A nanobody on the helices and loops of an archaeal oxidase family protein

The surface this nanobody covers combines a helical stretch near the target's N-terminus, a longer one toward its far end, and nearby loops. The target is a pyridoxamine 5'-phosphate oxidase family protein from a Candidatus Bathyarchaeota archaeon. Nothing here is measured in a lab: all structures and binding effects are computed predictions.

Target sequence: MPLPKHVQDLFNDFSAVKVLATKTGDLLHVIPVGSMCAPDVNTIALASVFMRETHENLVRARETGEKVSTLVVKASPREMLFLGYQVRCKVKGFETSGPIYENISEALRGMGLKVNGVWILEPLEVYDQSPGPNVGKRIA

Starting nanobody: QVQLVESGGGLVQAEGSLRLSCLVSGDFSSFFTMGWYRQAPGKQREFVARIGLFGRKEYADSVRGRFTISKDNSKKTLYLQMGSLQPEDTAVYYCRLRSNSDYWGQGTQVTVSS

Predicted structure:
């Protein structure tokens, strides 16, 4: 399912907080992922830099077809604005070359970080998690 | 079909200031980086400043502390504030946008007189 354009834009907003949830058995593993972005409406990408448990969970999810969940949020209290979107994804692959990998690696190298590879996620379900009458509704 | 239009170049005395603007038009994804490059006569085009995918600003050593890159997403405009200008900053300045494709402006001349 393609991301709505405004959801893609929020993933590409560097001031938004991005979170990845994966499973380790029946336990939930939740981390912030500053490198998470949406290169196109069919793709959520994130760099593997210091991931250990998350990396293993993503390898397993790719192998089993288990979904993972992402969340992007941005709060601007002075403007009375809070945006939140949850995107459930299939783990599609792990790239160590190609334009997505190269663009993300270049950006993180400028921050002094070496990228081991880039995880590629496919959006399946998009939920509005912004406060208001539509909270929890599926929008894609 | 993305177009980049630079403006704000000109002739300025040493120690002066200029602000370059780069207006972006056309349809492109929010997954992009933008930056400034420059080329002096007889020299290779060189990196000046960039805003990366995650908002980090990066500068060439020769301009660090004197130049400031910024952008206004609502106006689709990239800026380069140039201060403490010296004759060696004389060059054609190019705006660059890299997304799925690589786009360059036609450039704007900056000339710094002694």
């Amino acid at each position: 399912m393609p991301l709505p354009k405004h959801v893609q834009d929020l993933f590409n907003d560097f001031s938004a907080v991005k979170v990845l949830a994966t499973k380790t058995g029946d336990l939930l593993h939740v981390i912030p992922v500053g490198s998470m972005c949406a290169p196109d409406v069919n793709t959520i990408a994130l760099a593997s830099v210091f991931m250990r448990e998350t990396h293993e969970n993503l390898v397993r999810a790719r192998e089993t077809g288990e979904k993972v969940s992402t969340l992007v949020v941005k709060a601007s209290p002075r403007e009375m604005l809070f945006l939140g979107y949850q995107v459930r994804c299939k783990v599609k692959g792990f790239e160590t070359s190609g334009p997505i990998y190269e663009n993300i690696s270049e950006a993180l190298r400028g921050m002094g970080l070496k990228v081991n590879g880039v995880w590629i996620l496919e959006p399946l379900e998009v939920y509005d998690q912004s406060p208001g009458p539509n909270v929890g509704k599926r929008i894609a | 079909q993305v177009q980049l239009v630079e403006s704000g170049g000109g002739l300025v005395q040493a120690e002066g200031s200029l602000r370059l603007s780069c207006l972006v038009s056309g349809d492109f994804s929010s997954f992009f980086t933008m930056g400034w490059y420059r080329q002096a006569p007889g020299k290779q085009r060189e990196f000046v400043a960039r805003i990366g995918l995650f908002g980090r600003k990066e500068y060439a050593d020769s301009v660090r502390g004197r130049f400031t890159i910024s952008k206004d997403n609502s106006k689709k405009t990239l800026y380069l504030q140039m201060g403490s200008l010296q004759p060696e900053d004389t060059a054609v300045y190019y705006c660059r946008l890299r997304s799925n494709s690589d786009y360059w402006g036609q450039g704007t001349q900056v000339t710094v007189s002694s």

Residues are numbered sequentially along each chain, without an antibody scheme. The target's helices offer Gln8, Asp9, Asn12 and much of Pro99 to Met111, while its loops supply Phe14 and much of Gly34 to Asp40. Each mutant is made from the best design so far, the incumbent, and compared with it.

Q: What does proline do in place of the binder's Arg56, in CDR2?

A: Predicted affinity is lower. Arginine hydrogen-bonds to the backbone of target Gly110 and lies against Gly110 and Met111. Proline cannot donate a hydrogen bond and constrains the loop, either of which could matter, but the mutant's position on the target is too uncertain to tell.

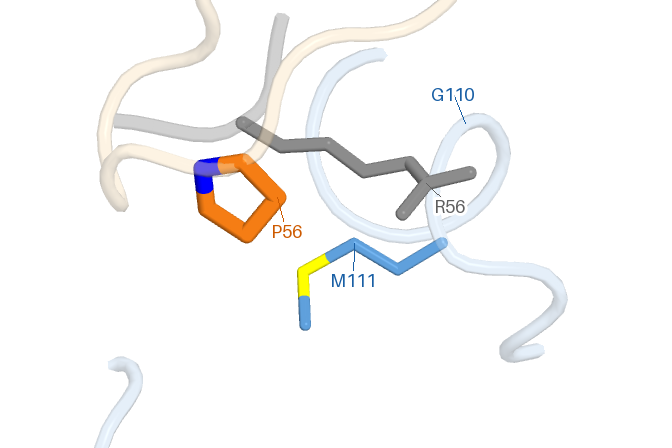
Proline (new side chain, orange) in place of Arg56 (old side chain, gray), with target Gly110 and Met111 (blue). The close-ups each come from a single predicted structure, whose polar contacts are dashed; only those that persist from model to model count as bonds in the text.

Q: How about proline in place of the binder's Gly55, next door?

A: This is a far poorer predicted binder. Glycine only grazes target Phe14, and the mutant has no reliable placement. With so little contact to lose, the loop may depend on glycine's backbone freedom, which proline removes.

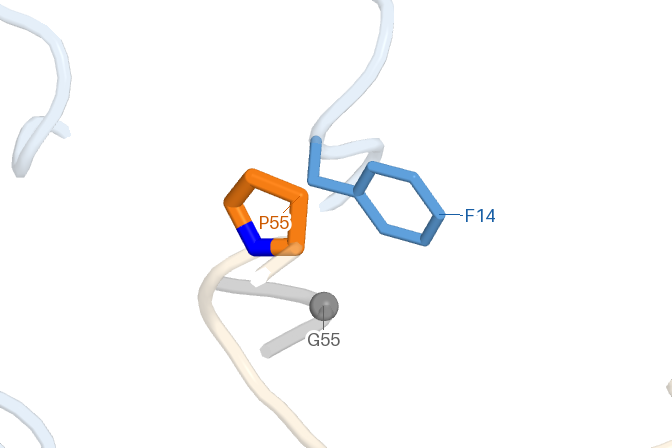
Proline in place of Gly55, with target Phe14.

Q: What follows from serine in place of Gly52, also in the binder's CDR2?

A: Predicted affinity is about the same. Glycine has no lasting contact, whereas serine rests against target Ala107, and the binder's Asn100 gains a hydrogen bond to the backbone of target Pro39. The extra contacts bring no clear benefit, so glycine stays.

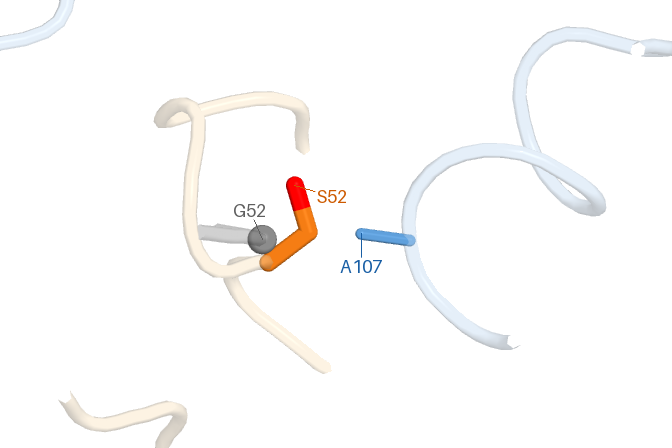
Serine in place of Gly52, with target Ala107.

Q: How does lysine fare in place of the binder's Arg50, in CDR2?

A: The edit is predicted to be harmless, though no improvement. Arginine only brushes target Glu106 in this model, while lysine forms a salt bridge with it. The binder's Ser29 also picks up a hydrogen bond to target Gln8. Either positive side chain seems acceptable beside the glutamate, and the incumbent keeps arginine.

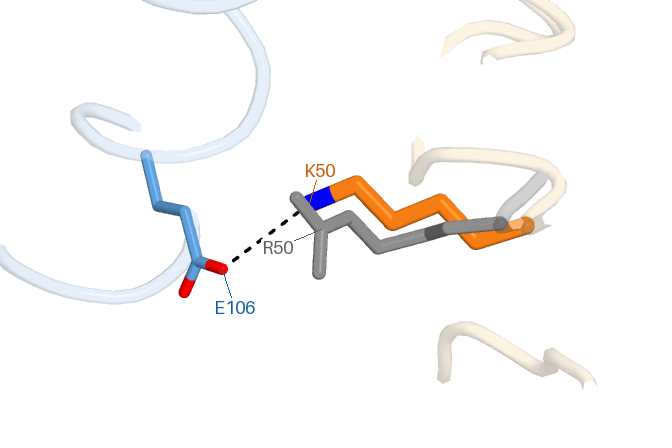
Lysine in place of Arg50, with target Glu106.

Q: What happens with glutamine in place of the binder's Phe31, in CDR1?

A: Predicted affinity is much lower. The phenylalanine ring sits against target Cys37, Pro39 and Asn103, bridging a loop and a helix. The mutant cannot be placed with confidence, and flexible, polar glutamine is probably a poor substitute for that broad, flat surface.

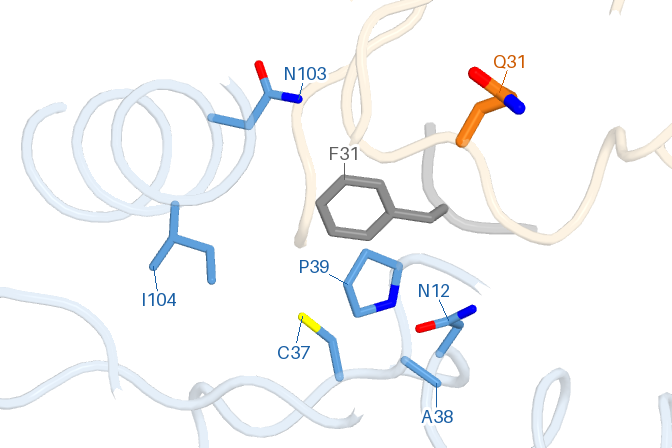
Glutamine in place of Phe31, with target residues including Cys37, Pro39 and Asn103.

Q: And lysine in place of the binder's Arg56?

A: Predicted affinity is essentially unchanged, and arginine stays. Lysine keeps the hydrogen bond to the backbone of target Gly110 and the contact with Met111, though it no longer nestles against Gly110. Set beside proline, this suggests that a long, flexible hydrogen-bond donor suits the spot.

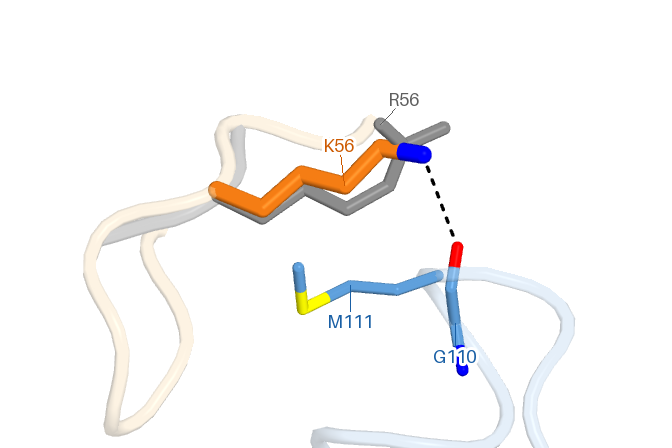
Lysine in place of Arg56, with target Gly110 and Met111.

Q: What about leucine in place of the binder's Phe31?

A: It is predicted to be very harmful. The ring's contacts with target Cys37, Pro39 and Asn103 give way to an uncertain binding arrangement. Leucine is hydrophobic but smaller and branched, so greasiness alone appears insufficient here.

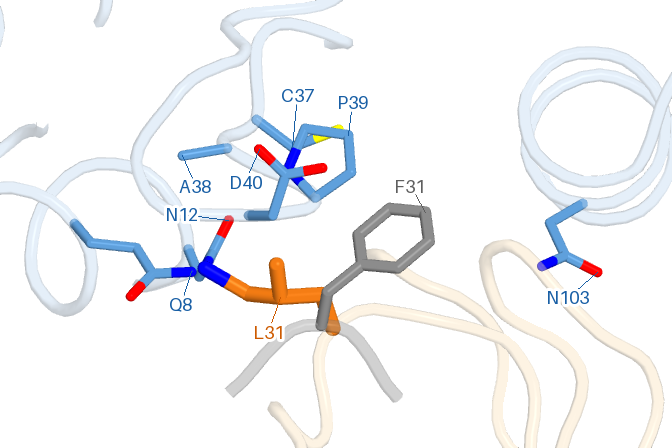
Leucine in place of Phe31, with target residues including Cys37, Pro39 and Asn103.

Q: What does tryptophan do in place of the binder's Phe31?

A: Predicted affinity is higher, and this mutant becomes the incumbent. Tryptophan retains the contacts with target Cys37, Pro39 and Asn103 and extends to Asn12, Ala38 and Ile100. Its larger ring system probably fills the space between loop and helices more completely. In the new model, the binder's Arg50 also forms a salt bridge with target Glu106.

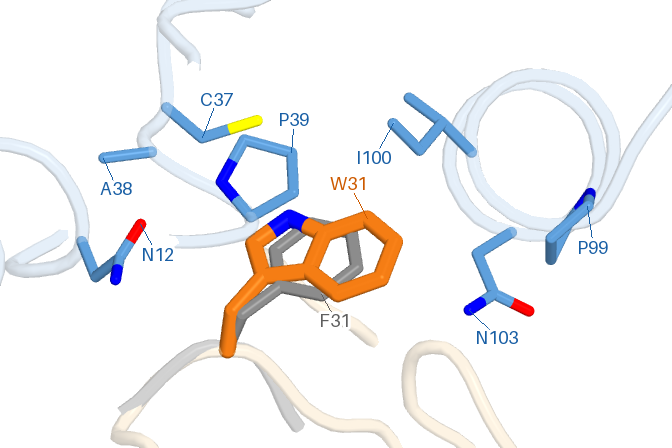
Tryptophan in place of Phe31, with target Asn12, Cys37, Ala38, Pro39, Pro99, Ile100 and Asn103.

Q: How does tyrosine fare in place of the binder's Ser29, in CDR1?

A: The result is a much poorer predicted binder. Serine skims target Gln8 and Pro39, while tyrosine leans on Gln8. Elsewhere, the binder's Leu53 gains contact with target Ala107, and its Arg50 stops pressing against target Glu106. The bulky ring may shift how the nanobody sits, but these changes do not readily explain so large a loss.

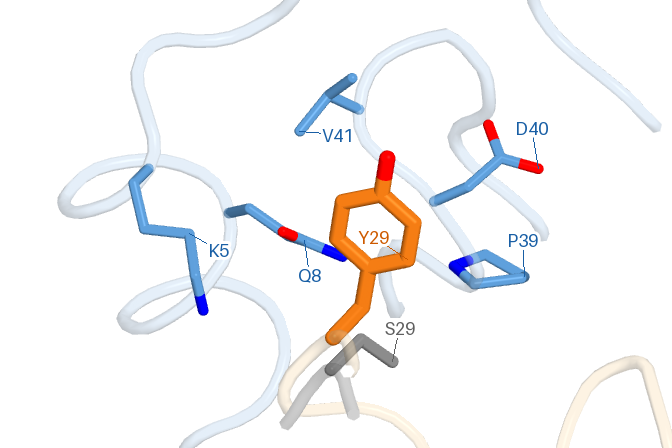
Tyrosine in place of Ser29, with target residues including Gln8 and Pro39.

Q: What comes of arginine in place of the binder's Leu53, in CDR2?

A: Predicted affinity falls sharply. Leucine lies against Asn103 and Ile104 on the target helix, and the mutant yields no dependable model of the complex. A long, charged side chain is probably ill suited to the nonpolar surface of Ile104.

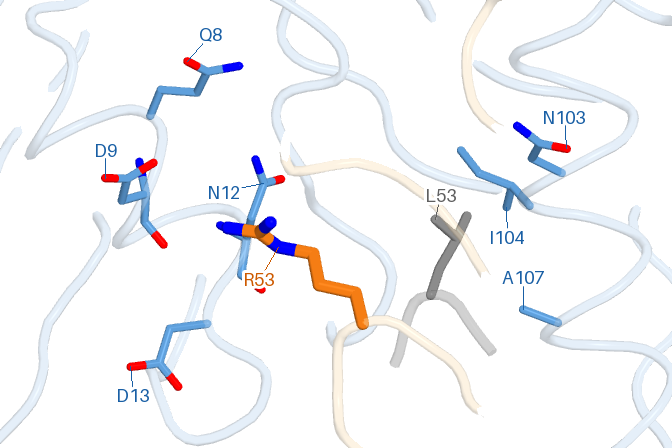
Arginine in place of Leu53, overlaid on the earlier design's pose, with target residues including Asn103, Ile104 and Ala107.

Q: What about tyrosine in place of the binder's Arg98, in CDR3?

A: The edit is predicted to be strongly harmful. Arginine rests on target Asn103, hydrogen-bonds to it and forms a salt bridge with Glu106. Where the mutant sits is unclear, but tyrosine has no positive charge, so losing the salt bridge is a plausible cause.

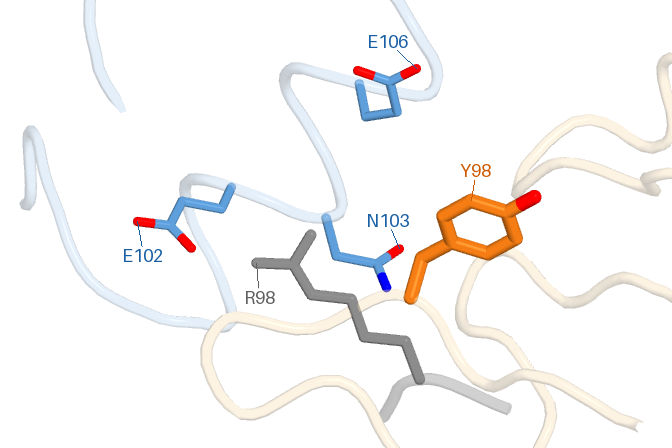
Tyrosine in place of Arg98, with target Glu102, Asn103 and Glu106.

Q: What happens with alanine in place of the binder's Gly55?

A: Predicted affinity is lower, even though alanine makes fuller contact with target Phe14 than glycine does. Together with the larger loss for proline, this suggests that the loop needs a backbone shape that glycine adopts most easily.

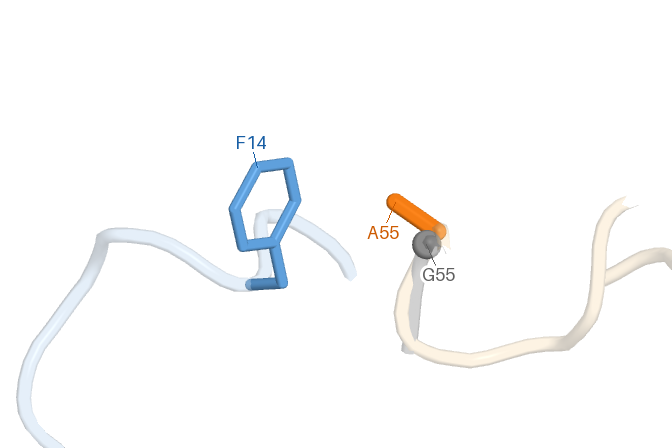
Alanine in place of Gly55, with target Phe14.

Q: How does methionine do in place of the binder's Trp31?

A: It makes a far poorer predicted binder. Tryptophan spans target Asn12, Cys37 to Pro39, Ile100 and Asn103, whereas the mutant has no trustworthy placement. Methionine, leucine and glutamine all lack an aromatic ring, which seems to be what this site needs.

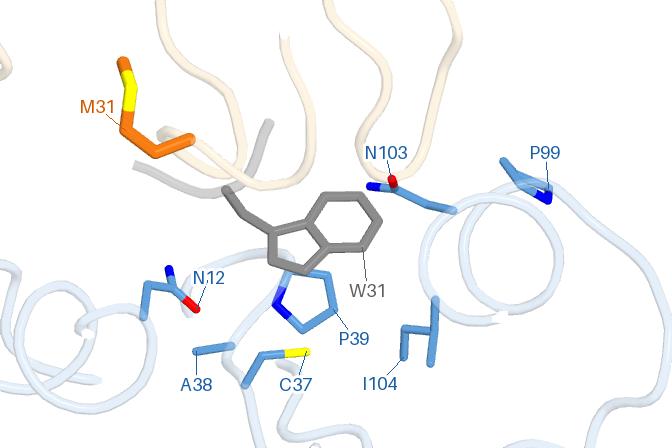
Methionine in place of Trp31, with target residues including Asn12, Cys37, Pro39 and Asn103.

Q: And phenylalanine in place of the binder's Arg50?

A: This is predicted to be harmful. Arginine's contact and salt bridge with target Glu106 disappear, and phenylalanine finds no stable partner, although the binder's Leu53 gains contact with target Ala107. Since lysine is tolerated in the starting design, positive charge is probably what counts.

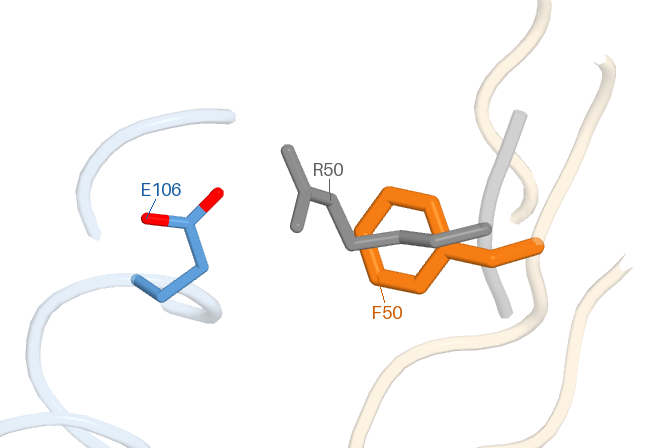
Phenylalanine in place of Arg50, with target Glu106.

Q: What does histidine do in place of the binder's Arg98?

A: Predicted affinity is far lower, and the modelled complex is unreliable. Histidine is shorter than arginine and mostly neutral at physiological pH. Like tyrosine, it probably cannot both hydrogen-bond to target Asn103 and pair with the charge of Glu106.

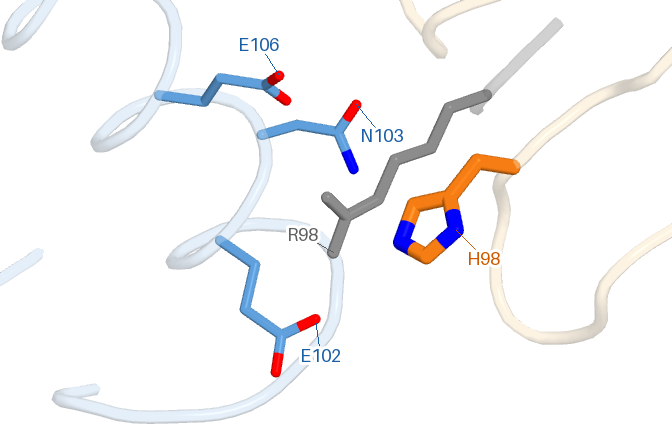
Histidine in place of Arg98, with target Glu102, Asn103 and Glu106.

Q: What follows from leucine in place of the binder's Asn100, in CDR3?

A: The edit is predicted to be helpful and joins Trp31 in the incumbent. Asparagine makes only glancing contact with target Pro39, Asp40, Pro99 and Ile100, while leucine settles against Asp40 and Ile100. Covering the nonpolar isoleucine likely explains the gain, which comes even though the binder's Arg56 loses contact with target Met111.

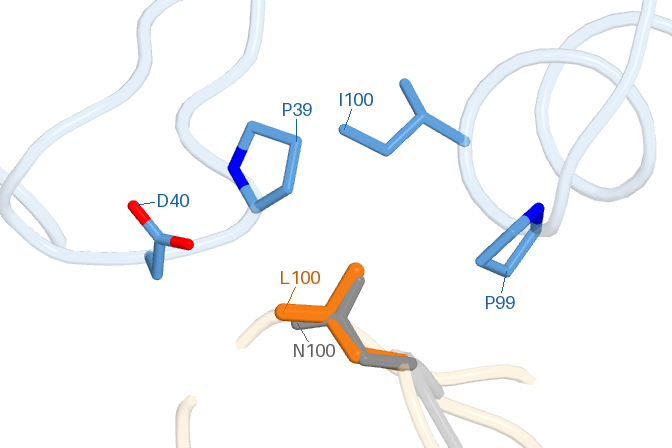
Leucine in place of Asn100, with target Pro39, Asp40, Pro99 and Ile100.

The best design overall carries tryptophan in place of Phe31 and leucine in place of Asn100. It is a far better predicted binder than the starting nanobody, though its modelled interface is only moderately certain.

Final nanobody: QVQLVESGGGLVQAEGSLRLSCLVSGDFSSWFTMGWYRQAPGKQREFVARIGLFGRKEYADSVRGRFTISKDNSKKTLYLQMGSLQPEDTAVYYCRLRSLSDYWGQGTQVTVSS

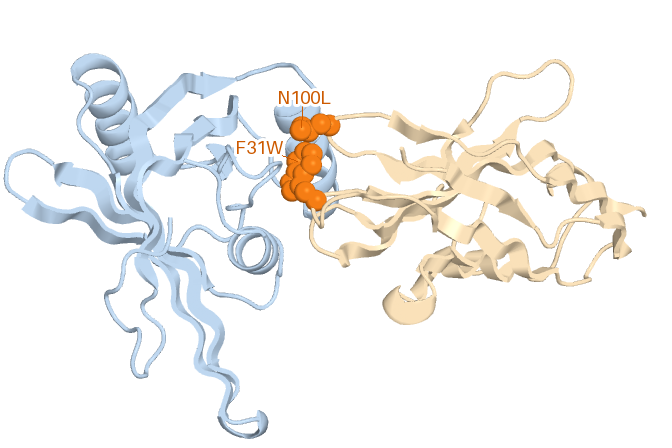
The whole final complex, with the target pale blue, the binder pale orange, and the side chains that differ from the start as orange spheres.

For this target, the predictions favor a large aromatic ring at binder position 31, with tryptophan the best of those tried, lying between the target's Cys37 to Pro39 loop and its helices. They favor leucine at binder positions 53 and 100, against target Ile104 and Ile100 respectively. Around target Glu106 they favor positive charge: arginine at binder position 98, which also hydrogen-bonds to target Asn103, and arginine or lysine at 50. Either also serves at binder position 56, donating a hydrogen bond to the backbone of target Gly110.

In the final model, the binder's Ser30 hydrogen-bonds to target Asp9 and Asn12, its Phe54 covers target Ser35, Ala107 and Leu108, and its Ser99 backbone bonds to target Asn103. No mutant tests these positions.

On the binder, the predictions argue against nonaromatic side chains at 31, rings at 50 and 98, arginine at 53, tyrosine at 29 and proline at 56. They also favor leaving glycine at 55, where even alanine lowers predicted affinity despite making more contact.